Engineer: The target is a nuclear transport factor 2 family protein from Hyphomicrobiales, possibly just one domain of it.

Its sequence is: MPDLSKRSTAEVLADHLRCRIAGEVEQDIERNYAPDVVVMTAKGMKKGHAAVRDFAKMLVGHVPPGYEFPMKLIEGPFAFIEWRAREPGRSVEDGADSFVVQDGKIVFQSIHYSLQETMPG

The starting design, an 87-residue minibinder, is: EEEEEDEEDEEELRKLLKKIMQVLAKILKQFKKDDDDDDDEEDIKLTKEQMEAYFKMVHELRRAARRRRRRRRRRRDRRRRRRRRRR

Predicted starting complex, target first:
């Protein structure tokens, strides 16, 4: 087994995004999230792998597949991404996530996006 | 010359990231206190003010990062043109 605790913030982010694109939610959680991770959205904060799983399930139902990442920033333990997802009739143009990584695991994530419906551009 | 421009860009981004991390640290500290005081609560709500402050800083970060990428691209393009024209 590789020692995941020694990964840089950049390596953790890359693996997380790979898992998200591939739809590998349980592998993503096991590999990349601390058991006590805090997830923050516009509705508040939740703790733990169950929270991650719930948000992943919600995103599958709300957000189109086909993620793009026009911006990624990393500074020490902190990572920030812009993301978007598009399909006919629905899009997210303003996705923004922040991450804090500790010991090769995400210990904090914030998720912000607005779903736009109808008139695809 | 170009090293100084890169350092200024990094300083701007580092300051913004430091502000965001300070806000997150305060939010996470509050979250741990609430967890201690209310074991039955599954969700913790952020105040409207905390949400607005966080997203305002995210917008500032997005703007600064996009400006840095644009400046770095222009510097790279100038270097390529200078290499071609030195002959």
């Amino acid at each position: 087994m590789p020692d995941l605790s020694k990964r840089s913030t950049a390596e953790v982010l890359a693996d997380h995004l790979r898992c998200r694109i591939a739809g590998e939610v349980e592998q993503d959680i096991e590999r990349n999230y601390a058991p006590d991770v805090v997830v923050m959205t516009a509705k508040g904060m939740k703790k733990g792998h169950a929270a991650v799983r719930d948000f992943a399930k919600m995103l599958v139902g709300h957000v189109p597949p086909g993620y793009e990442f026009p911006m990624k920033l990393i500074e020490g333990p902190f990572a920030f991404i812009e993301w978007r997802a598009r399909e006919p009739g629905r899009s997210v143009e303003d996705g923004a996530d922040s991450f804090v990584v500790q010991d090769g695991k995400i210990v904090f994530q914030s998720i912000h996006y607005s779903l736009q419906e109808t008139m695809p551009g | 010359e170009e090293e100084e421009e890169d350092e200024e860009d990094e300083e701007e981004l580092r300051k913004l990231l430091k502000k965001i991390m300070q806000v997150l640290a305060k939010i996470l500290k509050q979250f741990k206190k609430d967890d201690d005081d209310d074991d039955d609560e599954e969700d913790i709500k952020l105040t409207k003010e905390q949400m607005e402050a966080y997203f305002k800083m995210v917008h500032e970060l997005r703007r600064a990062a996009r400006r840095r990428r644009r400046r770095r691209r222009r510097r790279r393009d100038r270097r390529r043109r200078r290499r071609r024209r030195r002959r």

How does it sit on the target?

Analyst: It has no position that can be trusted, so there are no contacts to describe. Every structure and outcome here is computed, with no measured affinity behind it.

Engineer: That design is the current lead, then. The first step swaps L46→I, L61→K and R66→Y in the binder's second helix, none with known contacts. Is binding gained or reduced?

Analyst: Reduced, in the prediction, so the swaps are dropped. The variant also fails to settle, leaving no contacts to explain the result.

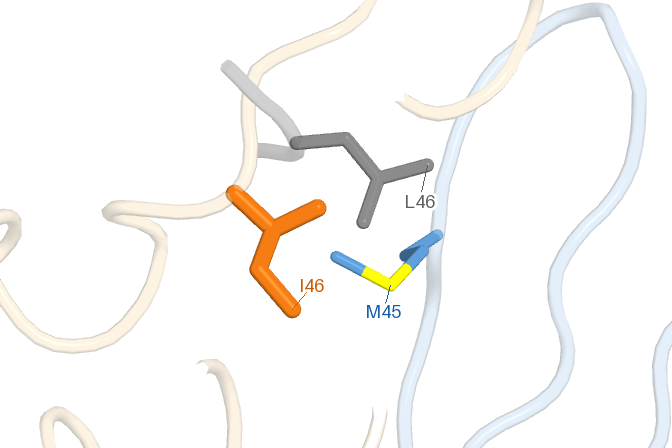
Binder swap L46→I near target M45, with the old side chain gray, the new one orange and target residues blue. These views use one predicted model apiece and draw its polar contacts as dashes; the description keeps to bonds found in a majority of the models.

Engineer: Summarise the consequence of D43→L, also in the second helix and without a known partner.

Analyst: Predicted binding is essentially unaltered, and the aspartate stays. The leucine finds no lasting hold on the target.

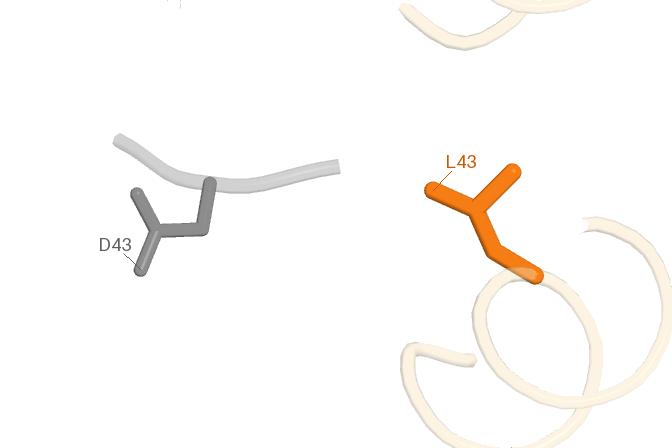
Binder swap D43→L, with no target residue near enough to show.

Engineer: E42→R reverses the charge next door, again with no established contacts. Where does it stand against the current lead?

Analyst: About level in the model, so it isn't kept. The arginine only grazes target M45, probably too little to anchor anything.

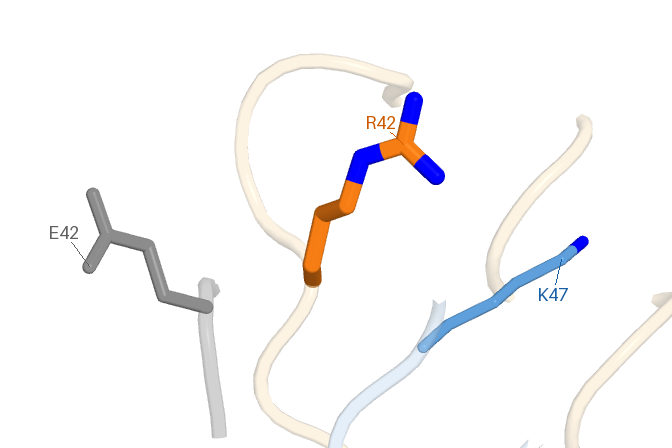
Binder swap E42→R beside target K47.

Engineer: Would K32→R in the first helix, with R69→Y in the second, hurt binding? Neither old residue has a reliable placement.

Analyst: No, the pair is predicted to help, and it becomes the current lead. Binder R32 forms a salt bridge with target D36 and a hydrogen bond to target Q102, while Y69 rests against target M71. Arginine's broad charged tip can serve several partners, which may help fix the pose, though either swap could be responsible.

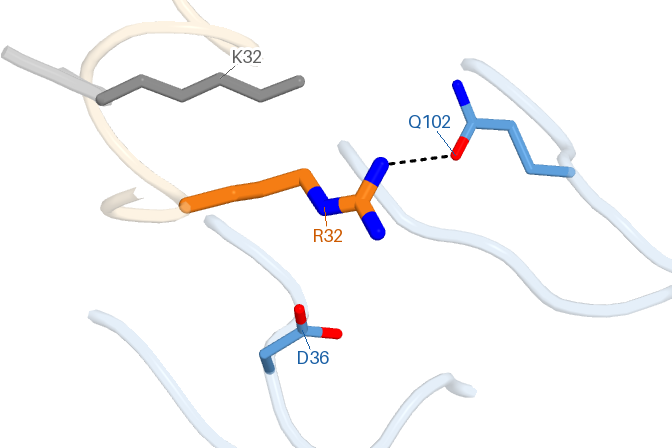
Binder swap K32→R with target D36 and Q102.

Engineer: Next come F31→Y, L61→K and R66→P. Binder F31 lies against target V38, M45 and K47, with a backbone hydrogen bond to K47. L61 touches target L73, F78 and F80, and R66 pairs with target E82. Gained or reduced?

Analyst: Greatly reduced, by prediction. The pose becomes unreliable, and all three are discarded. Each is suspect: tyrosine adds a hydroxyl at a largely greasy contact, lysine brings charge to a hydrophobic patch, and proline removes a salt bridge and disrupts helices.

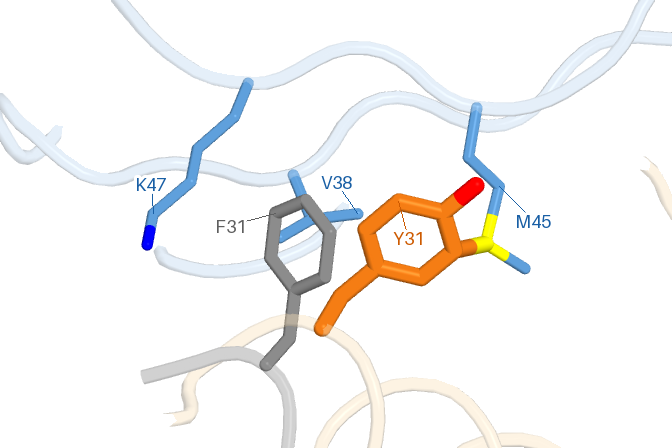
Binder swap F31→Y with target V38, M45 and K47.

Engineer: What is the consequence of A25→R? That first-helix alanine has no persistent partner.

Analyst: Computed binding is about the same, so alanine remains. The arginine finds no partner either.

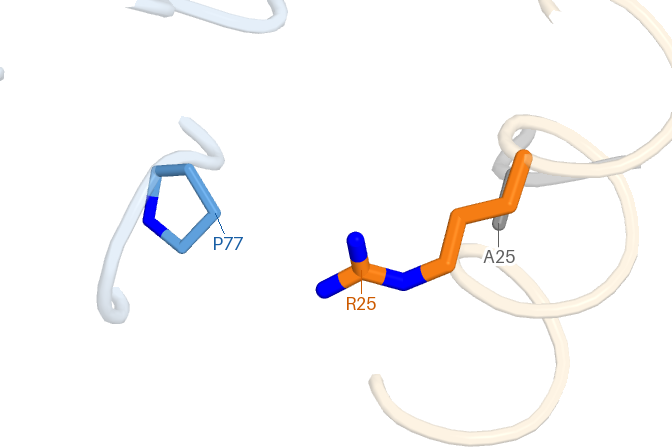
Binder swap A25→R near target P77.

Engineer: Where does R87→Q stand? It alters the binder's terminal residue, which doesn't engage the target.

Analyst: Level with the current lead in the prediction, and not retained. The glutamine is equally unengaged. Elsewhere, binder V58 picks up target F80 and F31 loses its packing against target K47, with no evident net effect.

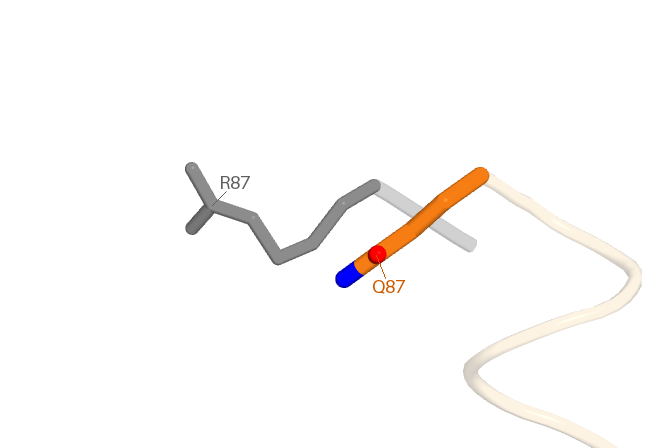
Binder swap R87→Q, with no target residue close by.

Engineer: Would R32→N hurt? The arginine holds target D36 and Q102.

Analyst: Yes, it's predicted to hurt, so arginine stays. Asparagine merely brushes target K47, and binder L17 and L28 lose target L73 and V107, respectively. Being short and neutral, it cannot replace the salt bridge. This lone swap suggests that R32 matters in its own right.

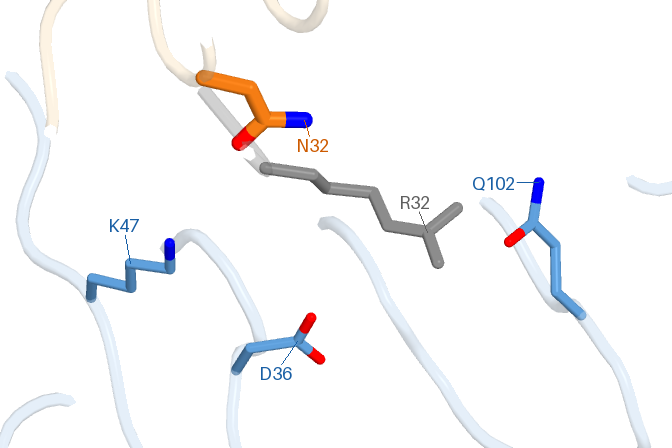
Binder swap R32→N with target D36, K47 and Q102.

Engineer: Take L17→M and L28→I in the first helix. L17 touches target L73, E75 and F78, while L28 touches target V38, V100, V107 and F108. Gained or reduced?

Analyst: Gained, the model says, making this the current lead. M17 keeps the leucine's partners and adds target I74, while I28 retains only V100 and F108. Binder R14 and K18 now meet target E75, and V58 meets F80, though Y54, F55 and L61 each shed some contact. Flexible methionine may fit this strand better, but its effect can't be separated from the isoleucine's.

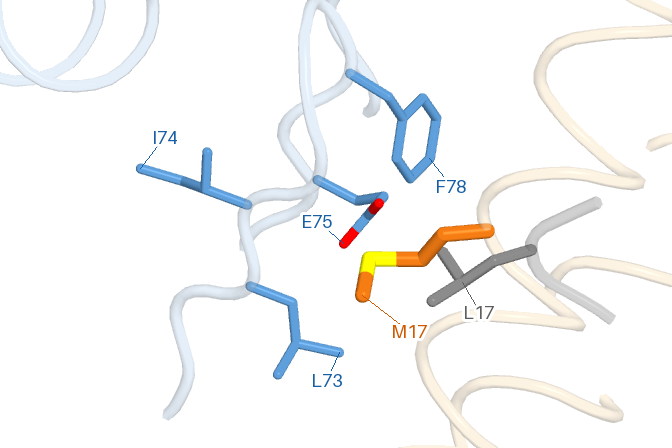
Binder swap L17→M with target L73, I74, E75 and F78.

Engineer: Summarise R81→G, far along the second helix, where the arginine makes no consistent contact.

Analyst: Unaltered predicted binding, and the swap is left behind. Glycine makes no contact either. Binder R62 shifts from target E82 toward D94 and A96, and L61 regains F78, without apparent benefit.

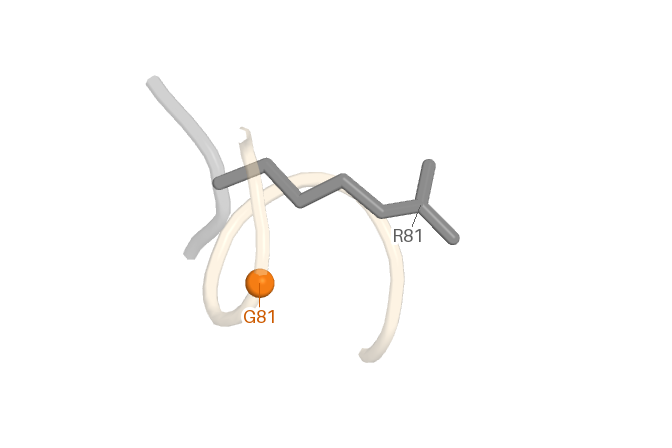
Binder swap R81→G, with no target residue in range.

Engineer: Where does R14→A with I27→S stand? In the first helix, R14 leans on target E75 and I27 on target M45.

Analyst: Behind the current lead in the prediction, so neither is kept. Alanine still touches E75 but offers no complementary charge, and serine loses M45. Binder L24 and M51 also let go of target V100 and G44, respectively, although L46 gains M40. Lost charge, lost hydrophobic cover or both could be the cause.

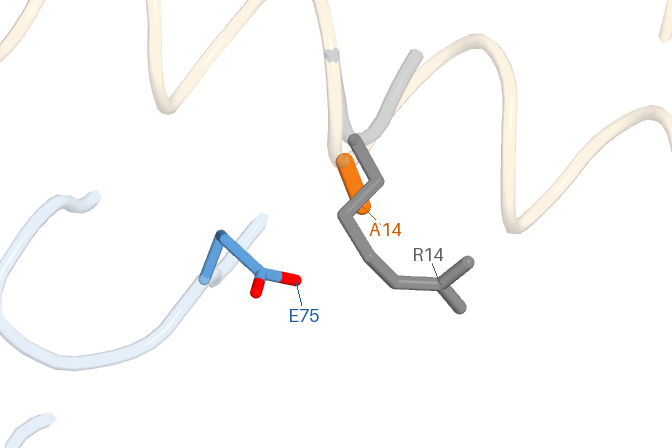
Binder swap R14→A with target E75.

Engineer: Would M21→L, D34→Q and E49→K hurt? M21 sits against target P77 and F78, D34 skims target K47, and E49 has no regular partner.

Analyst: No, they're expected to help, and all three enter the current lead. L21 keeps P77 and F78 and reaches target V100 too. Binder F55 gains target H112 and L61 gains F78, while M51 loses A42. Q34 and K49 make no lasting contact. A snugger leucine is a plausible explanation, but the changed charge could also contribute.

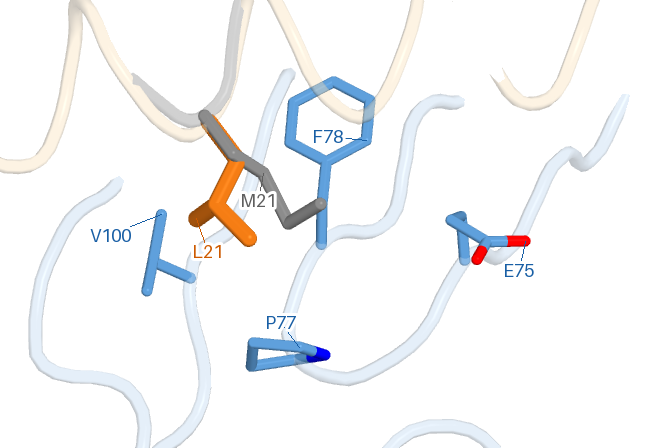
Binder swap M21→L with target E75, P77, F78 and V100.

Engineer: Now L24→Y and M51→F. First-helix L24 nestles against target F78, V100 and F108, and second-helix M51 against target M40 and M45. Gained or reduced?

Analyst: Sharply reduced in the model, and both are rejected. Y24 keeps those partners and hydrogen-bonds to target S98, but binder Y54 loses its own bond to that serine. F51 leaves the methionines for target T41, A42 and G44. The rigid rings may be too bulky here, and the new hydrogen bond only replaces an existing one.

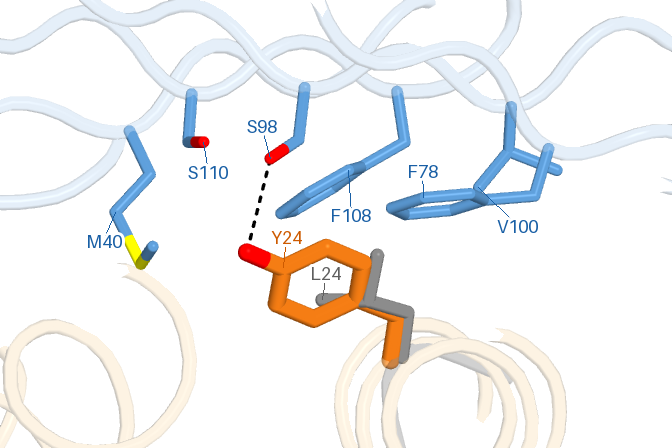
Binder swap L24→Y with target M40, F78, S98, V100, F108 and S110.

Engineer: What is the consequence of T47→L? This second-helix threonine touches target M45.

Analyst: Enhanced predicted binding, giving a new current lead. Leucine touches the same methionine. Binder R32 adds a hydrogen bond to the backbone of target D36, while I28 loses V100. Leucine probably suits the nonpolar M45 better, and it favors a helix more than threonine does.

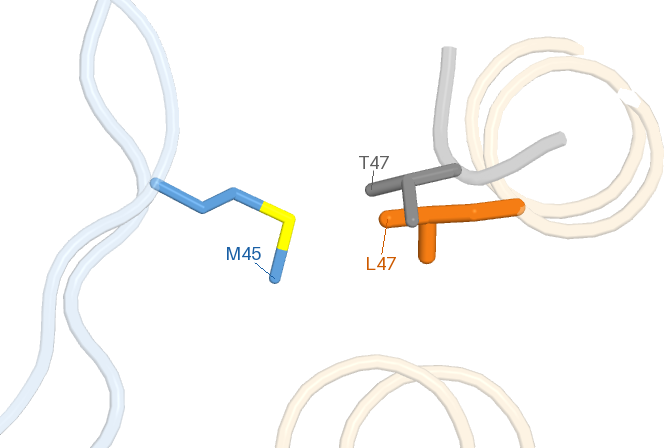
Binder swap T47→L with target M45.

Engineer: Where does F31→M with L47→W stand? Binder F31 covers target V38, M45, K46 and K47, and binder L47 meets M45.

Analyst: Behind, by prediction, so both are dropped. The side chains keep their partners, and M31 adds a backbone hydrogen bond to target K47. Binder I28 regains V100, while R32 loses its bond to the backbone of target D36. These contacts explain little. Perhaps the flat ring fits better at 31, or tryptophan is too large at 47.

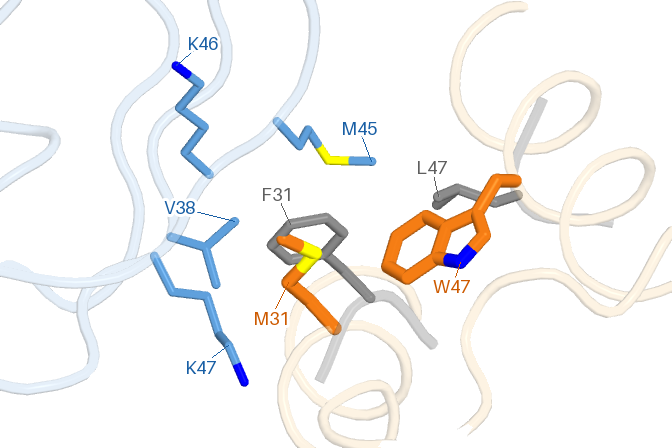
Binder swaps F31→M and L47→W with target V38, M45, K46 and K47.

Engineer: Would Y69→R with R80→G hurt? In the current lead, neither second-helix residue keeps hold of the target.

Analyst: No, likely no real effect in the model, so the current lead stands. R69 hydrogen-bonds to the backbone of target P70, and G80 stays unengaged. Tyrosine at 69 seems dispensable by this stage.

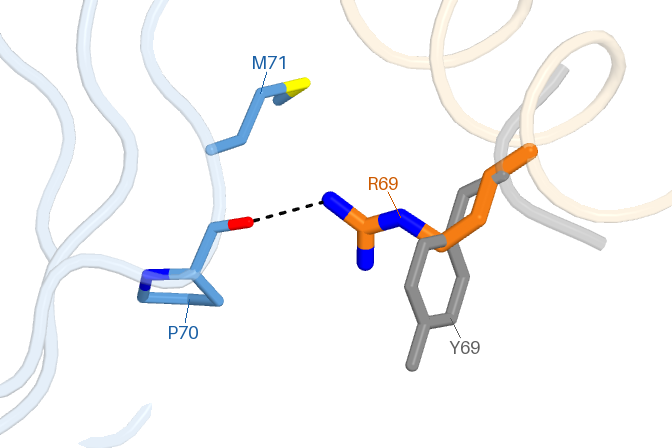
Binder swap Y69→R with target P70 and M71.

Engineer: Which design comes out best overall?

Analyst: The one carrying L17→M, M21→L, L28→I, K32→R, D34→Q, T47→L, E49→K and R69→Y. It has a confidently modelled interface and is predicted to bind far better than the start.

Its sequence is: EEEEEDEEDEEELRKLMKKILQVLAKIIKQFRKQDDDDDDEEDIKLLKKQMEAYFKMVHELRRAARRRYRRRRRRRDRRRRRRRRRR

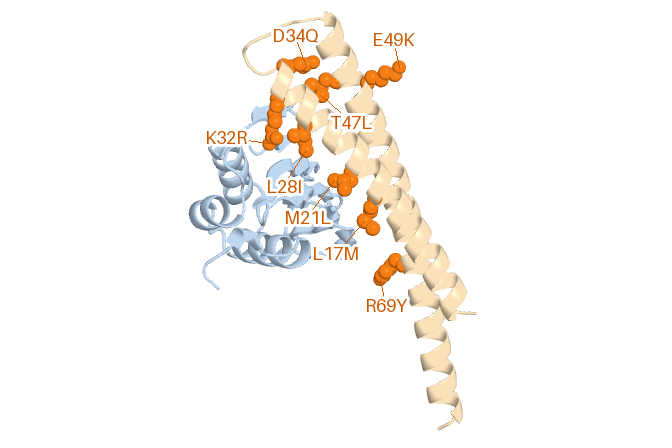
The final complex, with the target pale blue, the binder pale orange and side chains that differ from the start as orange spheres.

Engineer: So what does this target want from a binder?

Analyst: The predictions favor two helices laying hydrophobic side chains across its strands. In the first, medium-sized M17, I20, L21, L24 and I28 cover the patch around target L73, F78, V100 and F108. Binder I27, F31, L47 and M51 gather around target M45, with leucine preferred to threonine at 47. In the second helix, F55, V58 and L61 cover target M40, H112 and F80, while Y54 hydrogen-bonds to target S98 and S110.

Around that core, they favor complementary charges: binder R32 with target D36, R14 with target E75, D35 with target K47, and R62 and R66 with target E82. The best individual evidence is for arginine at 32 and leucine at 47.

They disfavor a short neutral residue at 32. With less certainty, since these swaps come in groups, they argue against large rings at 24, 47 and 51, replacing F31, shrinking R14 or I27, lysine at 61 and proline at 66. Swaps at positions without target partners, such as 25, 80, 81 and 87, make little predicted difference.